Student: The target is a cupin type-2 domain-containing protein from Ilumatobacter: MCFMCVDDVEWEQLDWGSTGWVVRPQNVADASKMCVLDVKLDIGKGHDFHTHPNQEEIILVRSGTVEQWIGRERKFLTAGDSAFIPMGQVHASFVPTDAREPVRLFVVLGPSFGPNGYEAVDCSTEEPWASLRPT

The starting design is a 72-residue minibinder: SEEKERKRRANRELAAGVLARLAERYPKAAEIARELAKEIKSSVIFIFELVKALGVPPQEVGQIIIEEKRKQ

Predicted starting complex, target first:
Amino acid sequence: MCFMCVDDVEWEQLDWGSTGWVVRPQNVADASKMCVLDVKLDIGKGHDFHTHPNQEEIILVRSGTVEQWIGRERKFLTAGDSAFIPMGQVHASFVPTDAREPVRLFVVLGPSFGPNGYEAVDCSTEEPWASLRPT
Amino acid sequence: SEEKERKRRANRELAAGVLARLAERYPKAAEIARELAKEIKSSVIFIFELVKALGVPPQEVGQIIIEEKRKQ
Repeated sequence: MCFMCVDDVEWEQLDWGSTGWVVRPQNVADASKMCVLDVKLDIGKGHDFHTHPNQEEIILVRSGTVEQWIGRERKFLTAGDSAFIPMGQVHASFVPTDAREPVRLFVVLGPSFGPNGYEAVDCSTEEPWASLRPT
Repeated sequence: SEEKERKRRANRELAAGVLARLAERYPKAAEIARELAKEIKSSVIFIFELVKALGVPPQEVGQIIIEEKRKQ
């Protein structure tokens, strides 16, 4: 299976939005190196600080404005902008509560591991990340 | 909060499990872990620095993390 049409992507609902599994071991057997995600982030939500200890990641913003954190630094990214996350680097993506639209991201991780080709470890309760964003 | 403490405990347990698994194959794991613990208080950063210092291949790191998380 080499074509991934938007209507055929399997979506998983999460507390902050949803993840569309564009490429993972279950749906593209020949894809041994990459996991590819379509990501929707709901207004006022986000994937809180986490890391991929053994995967690097590229995030491309397709629409909206994402509050993107890499380590302790923050930048607002819009359509066409990207962020590279080195292996093990703690990062997070949020949509401000006053945003006019949700955020859509296209994401590639490599190497691919496990049944989904994707592994994340939550850091949101550990310092300094637990305190970086004003509430 | 109880949820925040649960997540912190899970991360501490993950770090301990990863170290125990690495100590089986990497003789210097315990010594390196001891030195890293002097400066690193984040369980997650500790895992990353430990596997980097030992030169653990990414495939092995991924497998260990998946297995240790399943124990939780």

Where do they meet?

Tutor: Mostly on target loops. The binder's helix 1 lies along target V121 to E126. Helix 3 reaches that stretch too, along with target T51, M87, G88 and W129, while helix 4 meets target P53, N54, F113, E119 and A120. All structures and outcomes here are computed predictions, unverified by experiment.

Student: Binder V44 sits against target T51, V121, C123 and E126. What does V44K do?

Tutor: It is predicted to weaken binding, and the variant has no reliable placement. Lysine is probably too long and charged for this partly nonpolar spot.

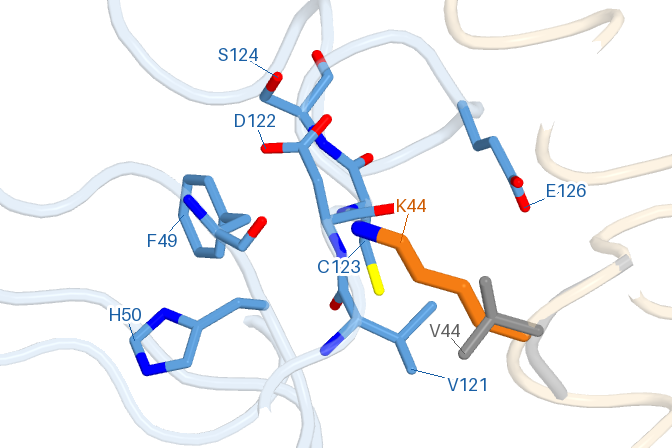
V44K is overlaid on the earlier pose, with the old side chain gray, the new one orange and target residues, including V121, C123 and E126, blue. In every panel, a dashed line is a polar contact in that particular model; the discussion ignores those that don't recur across predictions.

Student: Binder R8 touches target T125 and hydrogen-bonds to its backbone, while binder Q59 rests on target F113. What about R8H with Q59N?

Tutor: The pair comes out about level in the prediction, so the start remains the running best. The pose is too uncertain to show what the shorter side chains touch.

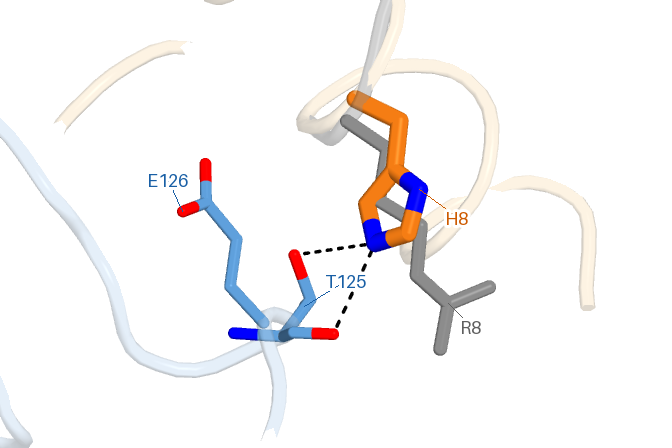
R8H is shown with target T125 and E126.

Student: The backbone of binder S43 hydrogen-bonds to target E126. How does S43P fare?

Tutor: It is predicted to strengthen binding and becomes the running best. Proline lacks a backbone NH and only grazes target E126, but binder P58 gains contact with target P111, and binder Q59 hydrogen-bonds to the backbone of target S112. Proline may steady the start of helix 3.

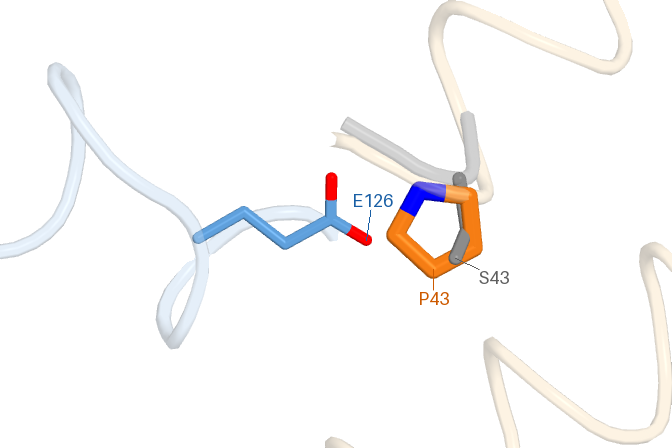
S43P is shown with target E126.

Student: R8V replaces the arginine bonded to target T125, and Q63M a glutamine that skims target F113. What happens together?

Tutor: They are predicted to be tolerated, without advantage, and are not kept. Binder V8 hardly reaches target T125, M63 brushes target F113 and G114, and binder I66 picks up target E119. Small gains may offset the lost hydrogen bond.

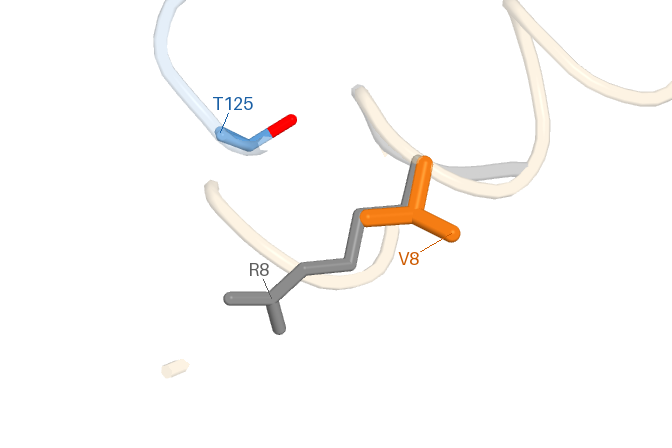
R8V is shown with target T125.

Student: And R8V with I45L, where the binder's isoleucine leans on target W129?

Tutor: That variant comes out behind in the prediction, with no dependable pose. Since R8V is tolerated alongside Q63M, I suspect leucine's different branching suits the tryptophan less well, though I45L is not isolated.

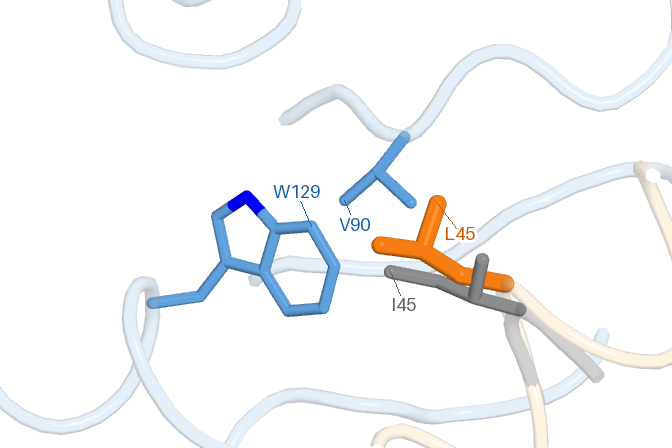
I45L is shown with target V90 and W129.

Student: Binder K4 and K7 both lie against target T125. What about K4S with K7T?

Tutor: Binding is predicted to weaken, and the new contacts are unclear. Short side chains may lose the packing that lysine's long carbon chain offers, but either change could be responsible.

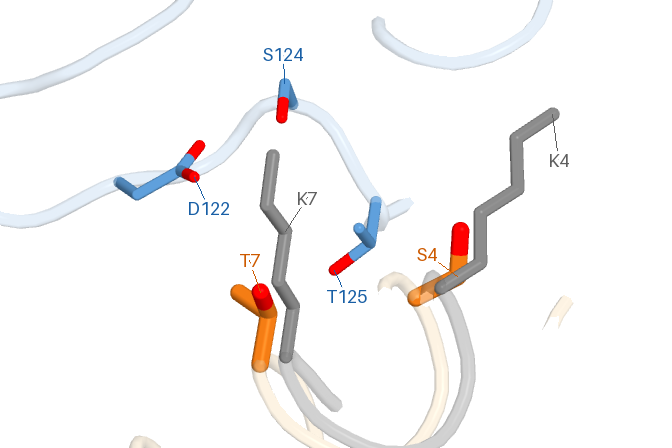
K7T and K4S are shown with target D122, S124 and T125.

Student: Binder Q59 contacts target S112 and F113. Binder K69 forms a salt bridge with target E119 and hydrogen-bonds to the backbone of target A120. What do Q59F and K69A do?

Tutor: Together they are predicted to be damaging, and the pose is unsettled. Alanine cannot make a salt bridge, and neither new side chain can donate a hydrogen bond, so either loss could matter.

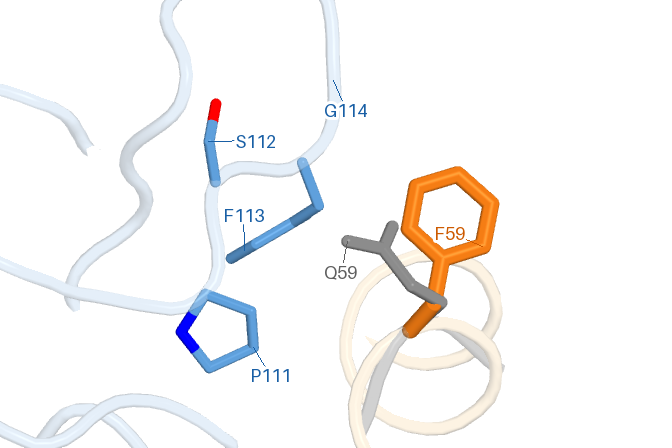
Q59F is overlaid on the earlier pose beside target P111, S112, F113 and G114.

Student: Binder R21, in helix 1, has no steady target contact, and binder I66, in helix 4, touches target F113. How about R21Q with I66L?

Tutor: This variant comes out far ahead in the prediction, and both changes enter the running best. Binder L66 fits against both F113 and E119 of the target, while binder Q21 still has no lasting partner. Leucine's shape may suit this surface better, although an indirect contribution from R21Q remains possible.

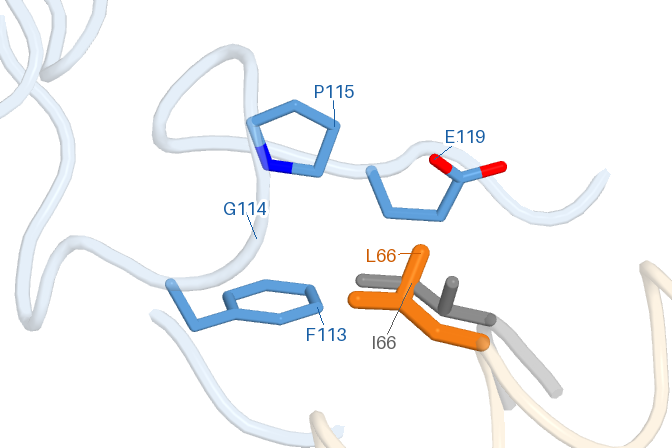
I66L is shown with target F113, G114, P115 and E119.

Student: Binder A10, in helix 1, also lacks a regular partner on the target. What does A10R do?

Tutor: It is predicted to weaken binding and is dropped. The arginine makes no steady target contact either, so the contacts do not explain this.

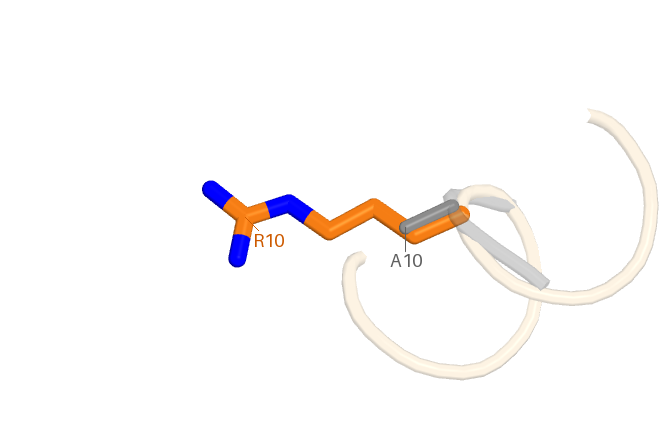
A10R is shown with no target residue close enough to draw.

Student: What about K7E, reversing the charge of the binder lysine resting on target T125?

Tutor: It comes out behind in the prediction. The glutamate touches target D122 and T125 and hydrogen-bonds to target S124 and T125, but sits near the negative charge of D122. Binder V44 also loses contact with target E126. Repulsion plausibly outweighs the added hydrogen bonds.

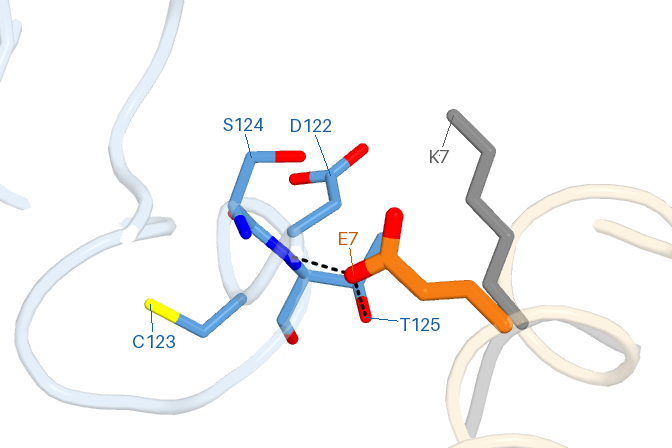
K7E is shown with target D122, S124 and T125.

Student: Binder A37, in helix 2, makes no consistent contact with the target. Does A37G matter?

Tutor: The prediction is essentially unchanged, so alanine stays. Glycine makes no steady contact either, and any added flexibility seems to cost little.

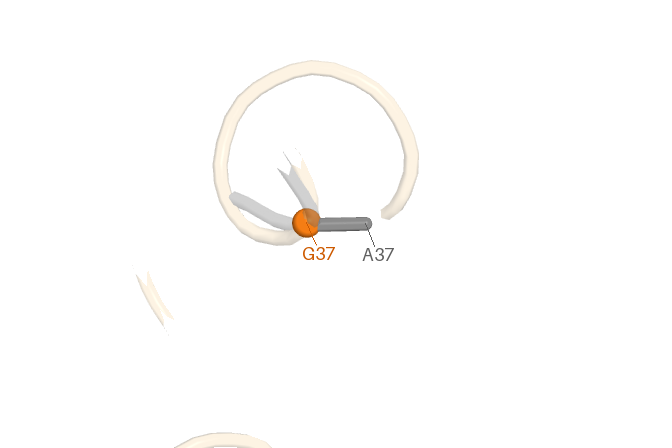
A37G is shown with no target residue within drawing range.

Student: Binder P58 touches target P111, and its backbone hydrogen-bonds to target N54. What if P58E accompanies R8F, replacing the arginine bonded to target T125?

Tutor: The pair is predicted to be severely damaging and has no trustworthy pose. Phenylalanine cannot keep arginine's hydrogen bond, and glutamate trades a rigid ring for a flexible, charged chain. Either could contribute.

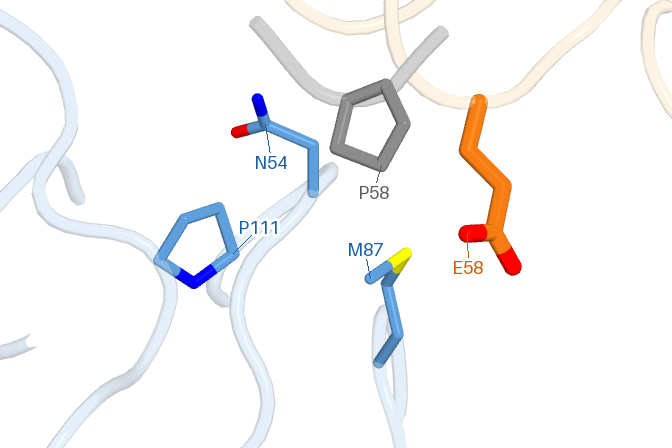
P58E is shown with target N54, M87 and P111.

Student: Binder V61, in helix 4, sits against target N54. What about V61L together with A10R, at the alanine without a partner?

Tutor: This is predicted to be advantageous, and both join the running best. Binder L61 rests on target P53, while binder R10 still has no steady contact. Binder K7 gains a salt bridge to target D122 and a hydrogen bond to target S124, and binder F48 trades target M87 for T51. Binder R8 loses its hydrogen bond to target T125, and binder V44 leaves target V121. Since A10R alone falls behind on the same background, V61L likely drives the gain, perhaps by reaching the proline ring and shifting how the binder sits.

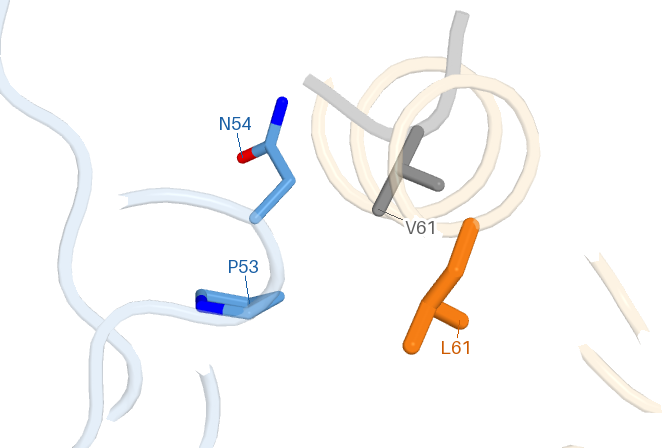
V61L is shown with target P53 and N54.

Student: Binder F48 now covers target T51 and P53, and binder R8 lies against target T125. How do R8V and F48E fare?

Tutor: They come out far behind in the prediction. Binder E48 touches target G88 instead, and binder V8 scarcely meets target T125. Among other shifts, binder K7 loses its hydrogen bond to target S124. Replacing an aromatic ring with a charge beside proline is probably costly, but R8V may share the blame.

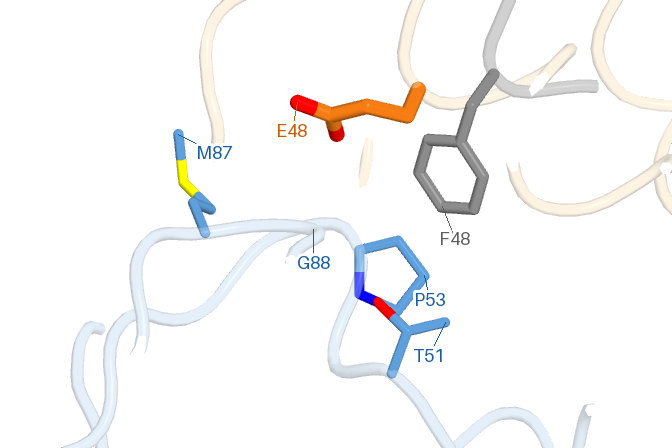
F48E is shown with target T51, P53, M87 and G88.

Student: And R8H alone, at that same contact with target T125?

Tutor: It is predicted to weaken binding greatly. Histidine still touches T125, so the contacts do not explain the drop. R8H with Q59N is neutral in the starting design, which suggests that its effect depends on the surrounding sequence.

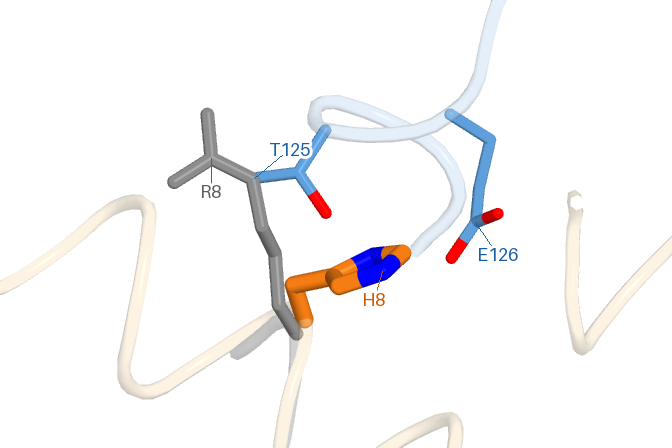
R8H is shown beside target T125 and E126.

Student: What about R8K there, plus L14I, where the binder's leucine meets target V121?

Tutor: The prediction puts this variant far behind, without a clear pose. Charge and hydrophobicity are preserved, so shape may matter at one or both positions. Isoleucine also favors helices less than leucine does.

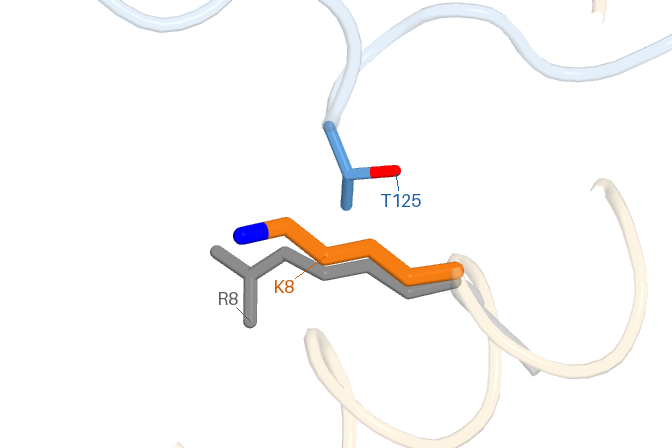
R8K is shown with target T125.

Student: Binder K7 engages target D122, S124 and T125. Binder N11 hydrogen-bonds to target E126 and the backbone of target D122. What do K7P and N11Q do?

Tutor: They are predicted to be very damaging, and the placement is uncertain. Proline removes the salt bridge and may distort helix 1, while glutamine may be too long for asparagine's hydrogen bonds. Their effects cannot be separated.

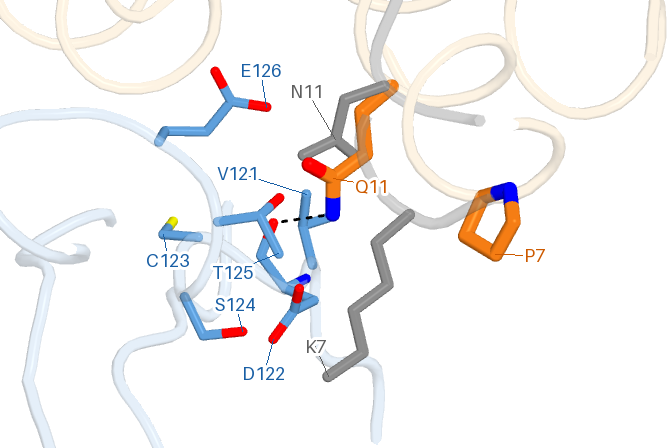
N11Q and K7P are shown with target V121 through E126.

Student: How about K7Y at that lysine, with P58T, where the binder's proline now touches target N54 and M87?

Tutor: Binding is predicted to weaken sharply, with no reliable pose to inspect. Losing the positive charge near target D122, the proline's rigidity, or both could account for it.

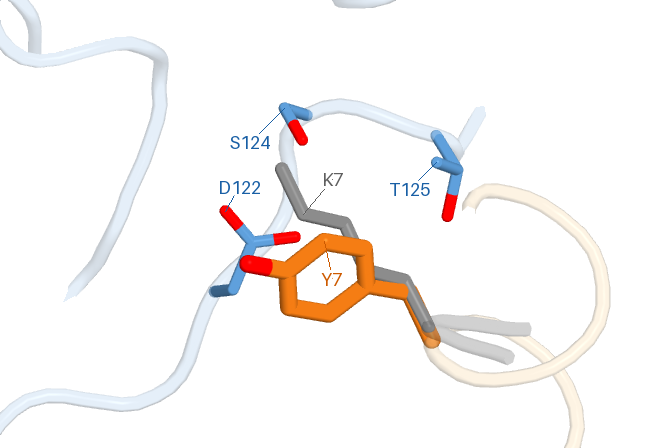
K7Y is shown with target D122, S124 and T125.

Student: Binder P43 only grazes target E126, as binder Q63 does target F113. What happens with P43K and Q63Y?

Tutor: They come out about even in the prediction and are not kept. The backbones of binder K43 and V44 hydrogen-bond to target E126, and binder Y63 settles against target F113, while binder P58 loses target N54. The gains may merely balance that loss and the greater flexibility at position 43.

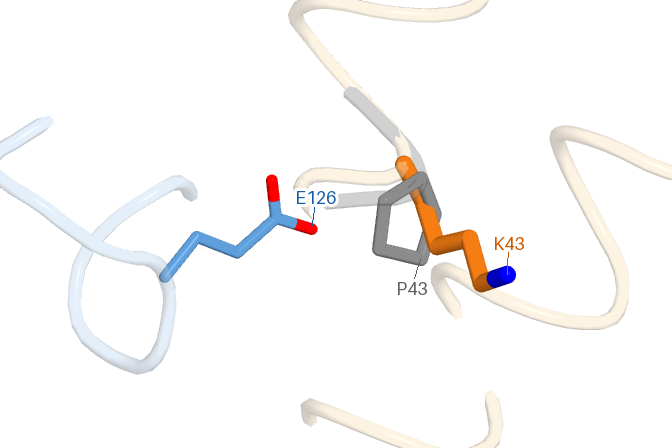
P43K is shown with target E126.

Student: Which design is best overall?

Tutor: The one carrying A10R, R21Q, S43P, V61L and I66L. It comes out far ahead of the start in the prediction, with a confidently modelled interface: SEEKERKRRRNRELAAGVLAQLAERYPKAAEIARELAKEIKSPVIFIFELVKALGVPPQELGQIILEEKRKQ

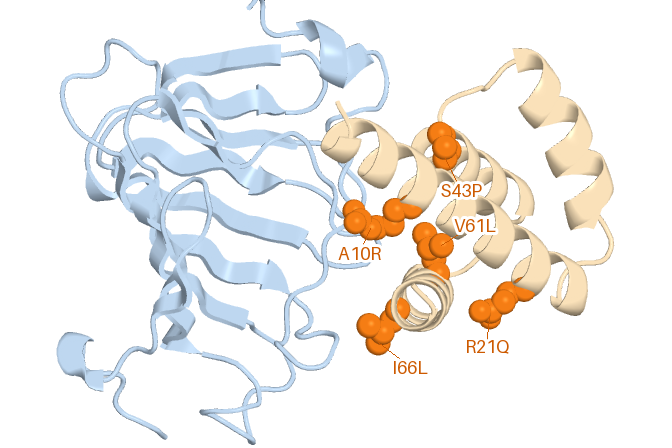
The final complex shows the target in pale blue and the binder in pale orange, with side chains that differ from the start as orange spheres.

Student: What does this target want from a binder?

Tutor: The predictions favor nonpolar packing on its loops: binder F48 on target T51 and P53, leucine at 61 on target P53, and leucine at 66 on target F113 and E119. They also favor keeping compact binder V44 by target C123, binder I45 on target W129, binder L14 on target V121, and proline at 58.

Around that packing, they favor polar partners for the target's acidic residues: binder K7 for target D122, binder K69 for target E119, and binder N11 for target E126. Arginine at 8, beside target T125, is strongly preferred to histidine in the final design. Many of the other preferences rest on paired changes and are less certain.

They disfavor lysine at binder position 44, glutamate at 7 and, more tentatively, glutamate at 48 or 58 and proline inside helix 1. Extra hydrogen bonds alone do not ensure stronger predicted binding, especially when they bring like charges together.